User: A tryptophan sits among tyrosines and arginines at the site I'm looking at on a bacterial protein, a colicin E3-like ribonuclease domain-containing protein. These are the target and a 94-residue minibinder designed against it.

Target: MDPYKGSVRTNGRSGKSARFYEWDHTHNDIEVYGPGPAYRHLGSMDPRDGDMYKGPVKGRNLQGKLR

Starting binder: SIFRLIATVTKEGDILFADPNGLQVVPGESPEEARAALAAFGEEVRRERPEVDVEIDGKVVTIEMDADSEEAMAAIERIARSLGLPVHLEARPQ

Structure prediction before any mutation:
Amino acid sequence: MDPYKGSVRTNGRSGKSARFYEWDHTHNDIEVYGPGPAYRHLGSMDPRDGDMYKGPVKGRNLQGKLR
Amino acid sequence: SIFRLIATVTKEGDILFADPNGLQVVPGESPEEARAALAAFGEEVRRERPEVDVEIDGKVVTIEMDADSEEAMAAIERIARSLGLPVHLEARPQ
């Protein structure tokens, strides 16, 4: 995937180490998601300090975006 | 105008590069190795391009520069690749 196309990026790993990241233009943070098939939201990361400053949002996932 | 690149290391060892054009992810072998590579990246950019504002703070490197400086962006890309951090930089958001 071209790094400047699409909104979702991955570390390319499989299994429990897989991570998916999406820039949130509304809050200027990074949404973090876990491995498939669930792609559950794991929280939001502040890029300025690298900390997960918000926890998971119930029902938020990437299932509809990852094909 | 100002181009800002923020690079941070996750607990899993991924390096996340965020700029006005979006997000890039470079998987690392470990958090320790990722932090070392990122710190070396920040130090080399600071040394080679003193006009570029570089802040290195633990697992985070912040780089700010004139968005019109294509030479500085090319140098930063080259430095990153030499350190195993294949990042692409572009002045204008898409």

How do they fit together?

Advisor: That tryptophan is the target's W23, which joins Y21, I30 and M45 in a largely hydrophobic patch on its strands. Binder L16, A18 and L23 lie against it. The target's loops supply polar groups, including N11, R13, R19 and R48. All structures here are modelled, and every effect on binding is a computed judgement of the interface, not a measurement.

User: What does V60T do in the binder?

Advisor: Predicted affinity is essentially unchanged. V60, on strand 5, rests against target R48 and D49. Threonine is similar in size but carries a hydroxyl, and it trades that packing for a hydrogen bond to the R48 backbone, while binder T8 gains one to the backbone of target G50. The exchange appears even, and the starting design remains the baseline.

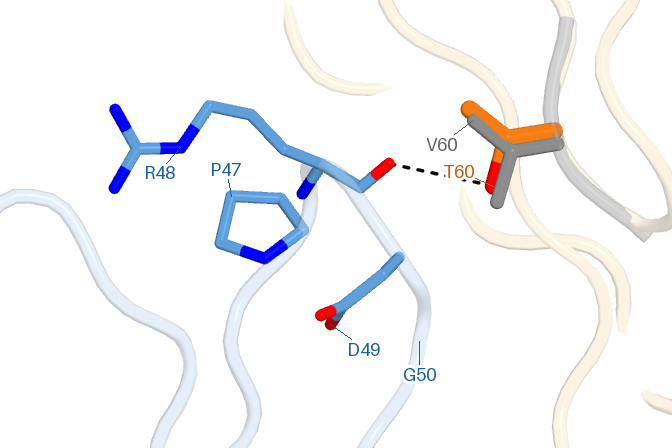
V60T beside target P47, R48, D49 and G50, with the old side chain in gray, the new one in orange and target residues in blue. The close-ups each come from a single predicted structure, whose polar contacts are dashed; some don't hold up in repeat predictions, and the text doesn't count them.

User: And H88Q, on strand 6?

Advisor: Predicted binding stays about the same. H88 touches target Y4 and makes a backbone hydrogen bond with it, whereas glutamine has no lasting contact with the target. That suggests this contact contributes little. The baseline keeps histidine.

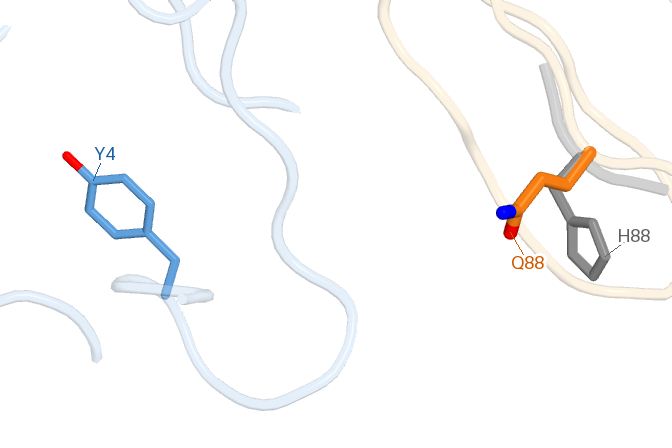
H88Q shown with target Y4.

User: What about Q94K, at the binder's C-terminus?

Advisor: It has no appreciable effect on predicted affinity. Neither glutamine nor lysine engages the target consistently, so the added charge has no evident partner. Q94 stays.

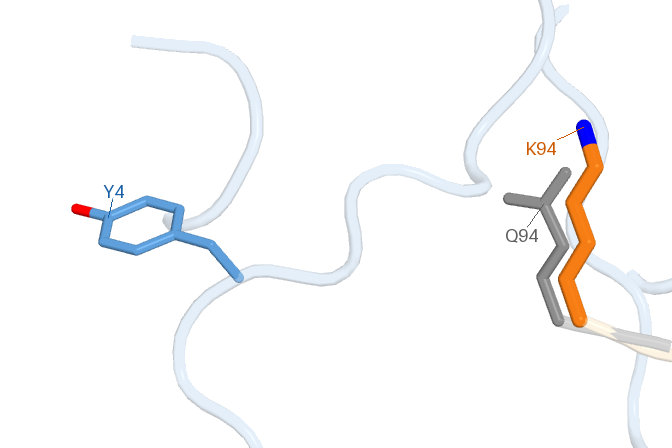
Q94K shown with target Y4.

User: How does L23F fare on strand 3?

Advisor: This variant is predicted to bind more weakly. Binder L23 nestles against target Y21 and I30 and makes a backbone hydrogen bond to R9. Phenylalanine keeps that bond and the Y21 contact, but loses I30 and lies against target R9, E22 and W23. The flat ring may fit the patch less well than branched leucine, so it is not kept.

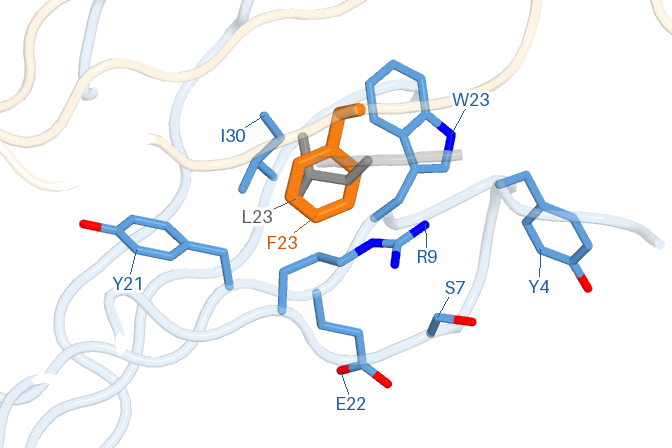
L23F among target R9, Y21, E22, W23 and I30.

User: And L23K at the same position?

Advisor: Predicted affinity decreases. Lysine preserves the backbone bond to target R9 and touches W23, but gives up both Y21 and I30. Binder T10 and L16 pick up packing on target Y21 and W23 respectively, apparently without making up for the missing leucine. The baseline is unchanged.

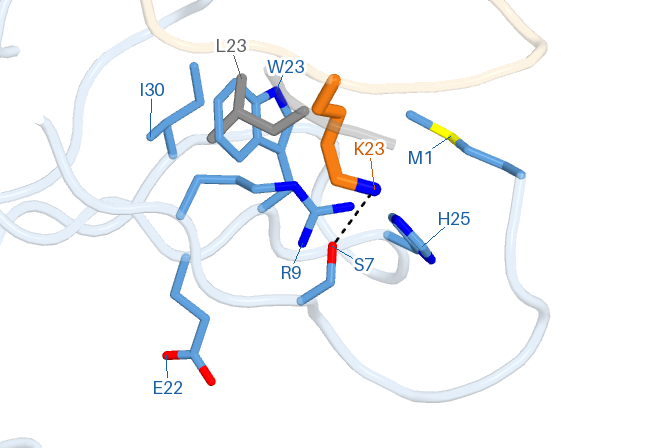
L23K with target R9, E22, W23, H25 and I30.

User: What happens with D14Q, on strand 2?

Advisor: Predicted binding is far weaker. Binder D14 hydrogen-bonds to target N11 and Y21 and forms a salt bridge with R13. Glutamine is longer and neutral, so it cannot supply that charge pairing. The variant has no reliably modelled binding position, which leaves its contacts unknown, and it is dropped.

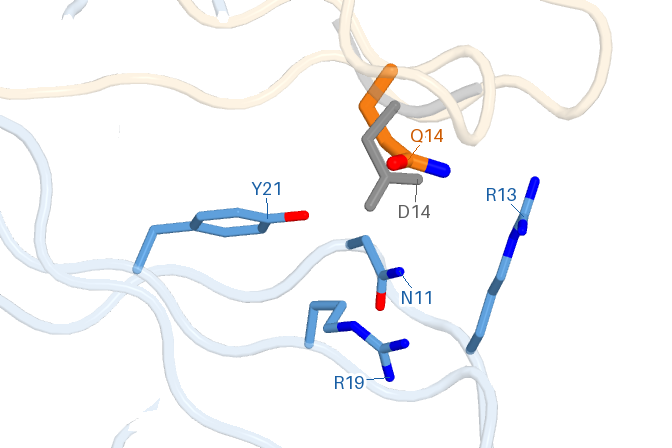
D14Q with target N11, R13, R19 and Y21.

User: What about a smaller polar residue, D14S?

Advisor: This too is expected to reduce affinity sharply. Serine has neither aspartate's charge nor its reach, and again the complex cannot be modelled with confidence. Taken together, the two variants suggest that the carboxylate linking target N11, R13 and Y21 anchors the interface. D14 stays.

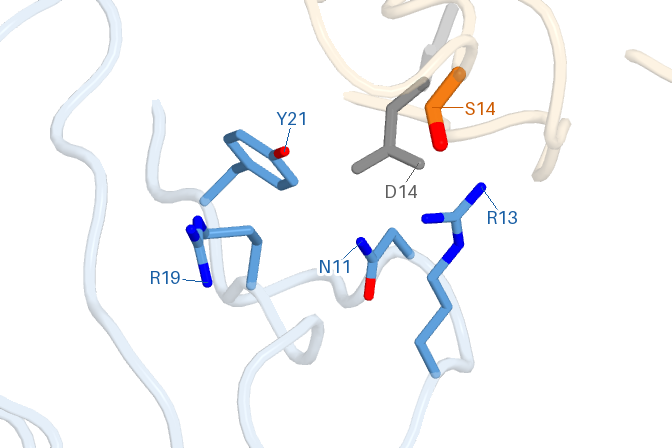
D14S with target N11, R13, R19 and Y21.

User: What does V25Y do, on strand 3?

Advisor: The variant is predicted to bind much more weakly. Binder V25 fits against target T10, N11 and Y21, and with tyrosine no dependable arrangement emerges. A plausible reading is that the space suits a compact side chain and cannot take a large ring. Valine is retained.

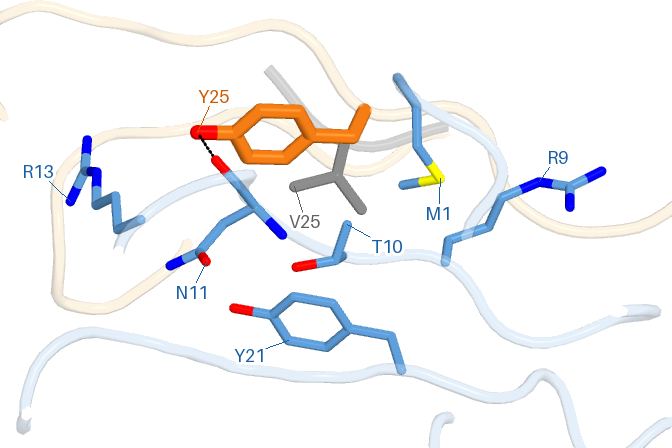
V25Y with target R9, T10, N11, R13 and Y21.

User: How about D57R, on strand 4?

Advisor: Predicted affinity increases, and this variant becomes the baseline. Neither residue holds a steady contact with the target, though binder T10 gains packing against target Y21. The contacts do not really explain the result, since that same gain appears with L23F and L23K.

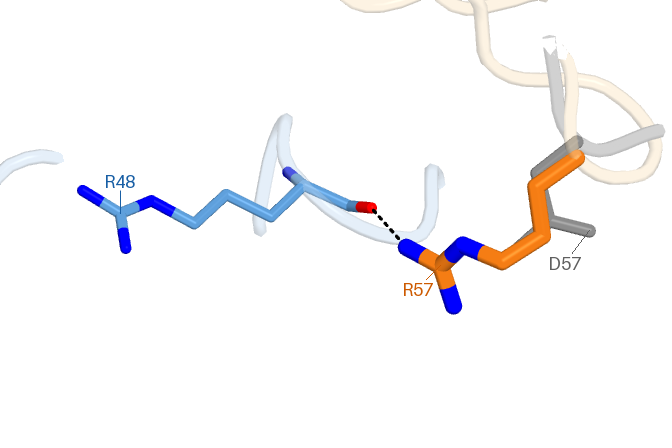
D57R shown with target R48.

User: What does L23E do on that background?

Advisor: It is expected to reduce affinity. Glutamate keeps the backbone bond to target R9, adds a salt bridge with it, hydrogen-bonds to H25 and touches W23. However, it loses leucine's packing on target Y21 and I30. All three replacements lose I30, which suggests that filling this hydrophobic spot matters more than adding polar partners. L23 stays.

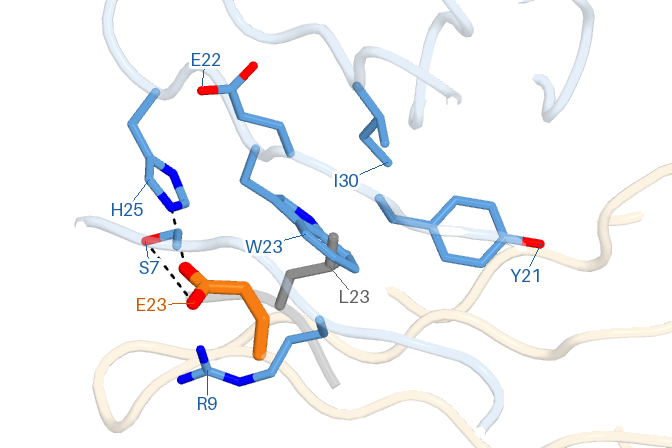
L23E among target R9, Y21, W23, H25 and I30.

User: And E12Y, in the loop after strand 1?

Advisor: Predicted binding is about level with the baseline. Binder E12 lies along target R19 and forms a salt bridge with it. Tyrosine keeps only the packing, and binder I6 loses touch with target R48. The salt bridge seems dispensable, at least with a ring in its place, but the substitution is not carried forward.

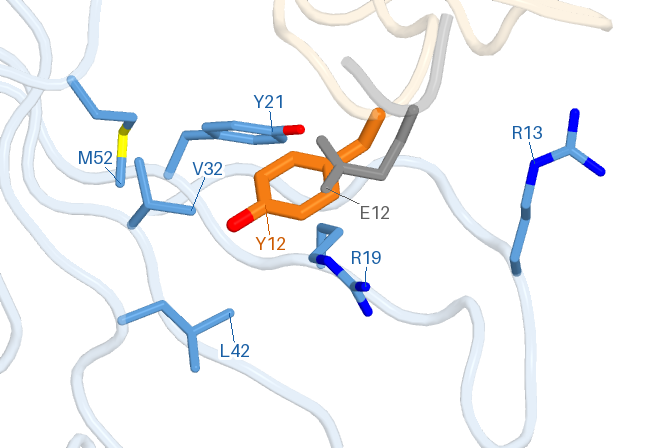
E12Y with target R13, R19 and Y21.

User: What about I6Y, on strand 1?

Advisor: This substitution is expected to enhance affinity, and it joins D57R in the baseline. Isoleucine and tyrosine both rest on target P47 and R48. With the partners unchanged, the reason is an inference: an aromatic ring offers a broad face that often sits well against proline and arginine.

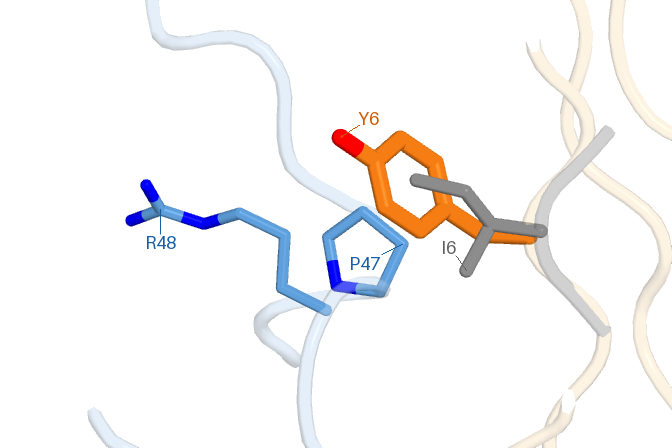
I6Y against target P47 and R48.

User: What does P20G do, in the loop after strand 2?

Advisor: The variant is predicted to bind more tightly. P20 has no persistent target contact, while glycine makes a backbone hydrogen bond with target W23. Glycine is more flexible and has the backbone NH that proline lacks, either of which could allow that bond. The baseline now includes G20.

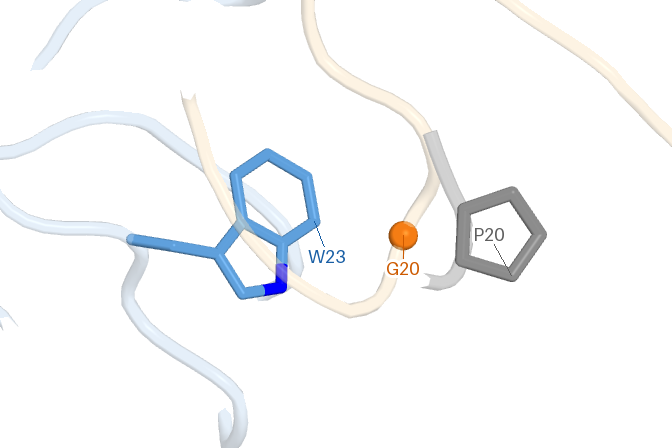
P20G beside target W23.

User: How does V25Y fare on this baseline?

Advisor: Predicted affinity again decreases steeply. Valine's fit against target T10, N11 and Y21 gives way to a complex with no trustworthy pose. The substitutions elsewhere do not appear to make room for tyrosine, so V25 stays.

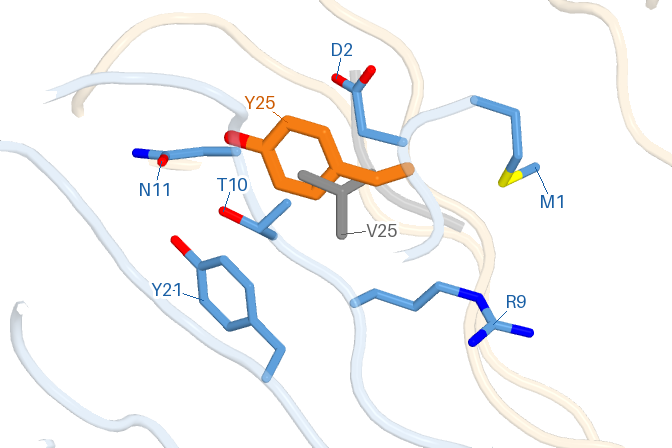
V25Y with target R9, T10, N11 and Y21.

User: And Y6I, putting isoleucine back?

Advisor: Predicted binding is weaker. Isoleucine still touches target P47 and R48, just as tyrosine does. The comparison therefore favors the ring both with and without G20, probably because it covers those residues better. The baseline keeps Y6.

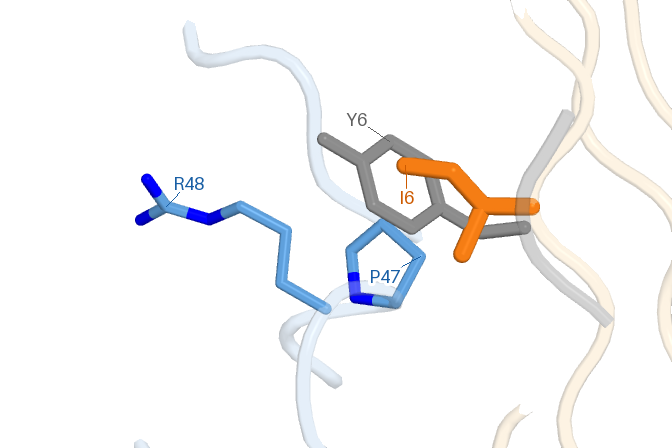
Y6I against target P47 and R48.

User: What about G28F, in the loop after strand 3?

Advisor: Predicted affinity increases, and the substitution is kept. Both glycine and phenylalanine make a backbone hydrogen bond to target R13. Binder E12 regains its own backbone bond to R13, while binder V60 loses contact with target R48. The ring itself shows no steady packing on the target, so it may act indirectly by shaping the loop.

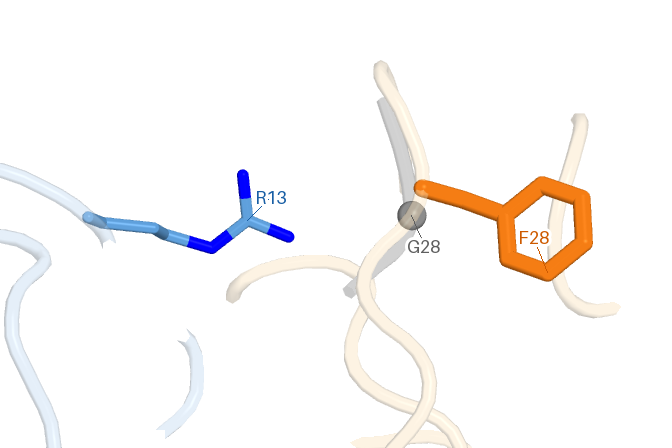
G28F beside target R13.

User: Which design is best overall?

Advisor: The one carrying I6Y/P20G/G28F/D57R. It is predicted to bind far more tightly than the starting design, and its interface is modelled with confidence.

Final binder: SIFRLYATVTKEGDILFADGNGLQVVPFESPEEARAALAAFGEEVRRERPEVDVEIRGKVVTIEMDADSEEAMAAIERIARSLGLPVHLEARPQ

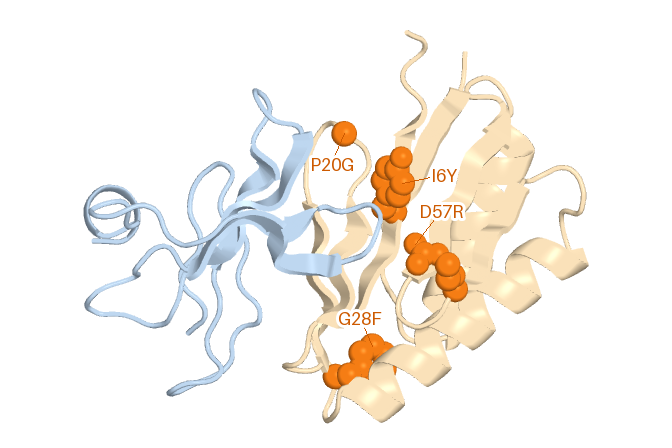
The whole final complex, with the target in pale blue, the binder in pale orange and side chains that differ from the start as orange spheres.

User: So what does this target want from a binder?

Advisor: The predictions most strongly favor aspartate at binder position 14, meeting target N11, R13 and Y21, and compact valine at 25, against target T10, N11 and Y21. They favor leucine at 23, where it reaches target Y21 and I30. Binder L16 and A18 cover more of that hydrophobic patch, and K59 pairs with target D51, though these three are untested.

Around this core, the predictions prefer tyrosine at binder position 6 over target P47 and R48, and glycine at 20 for a backbone bond to target W23. Phenylalanine at 28 and arginine at 57 are also favored, for less clear reasons. Binder positions 12, 60, 88 and 94 each tolerate the one substitution tried.

What the predictions advise against is a neutral replacement for the aspartate at 14, a bulky ring at 25, and an aromatic or charged side chain at 23, even one that brings new contacts.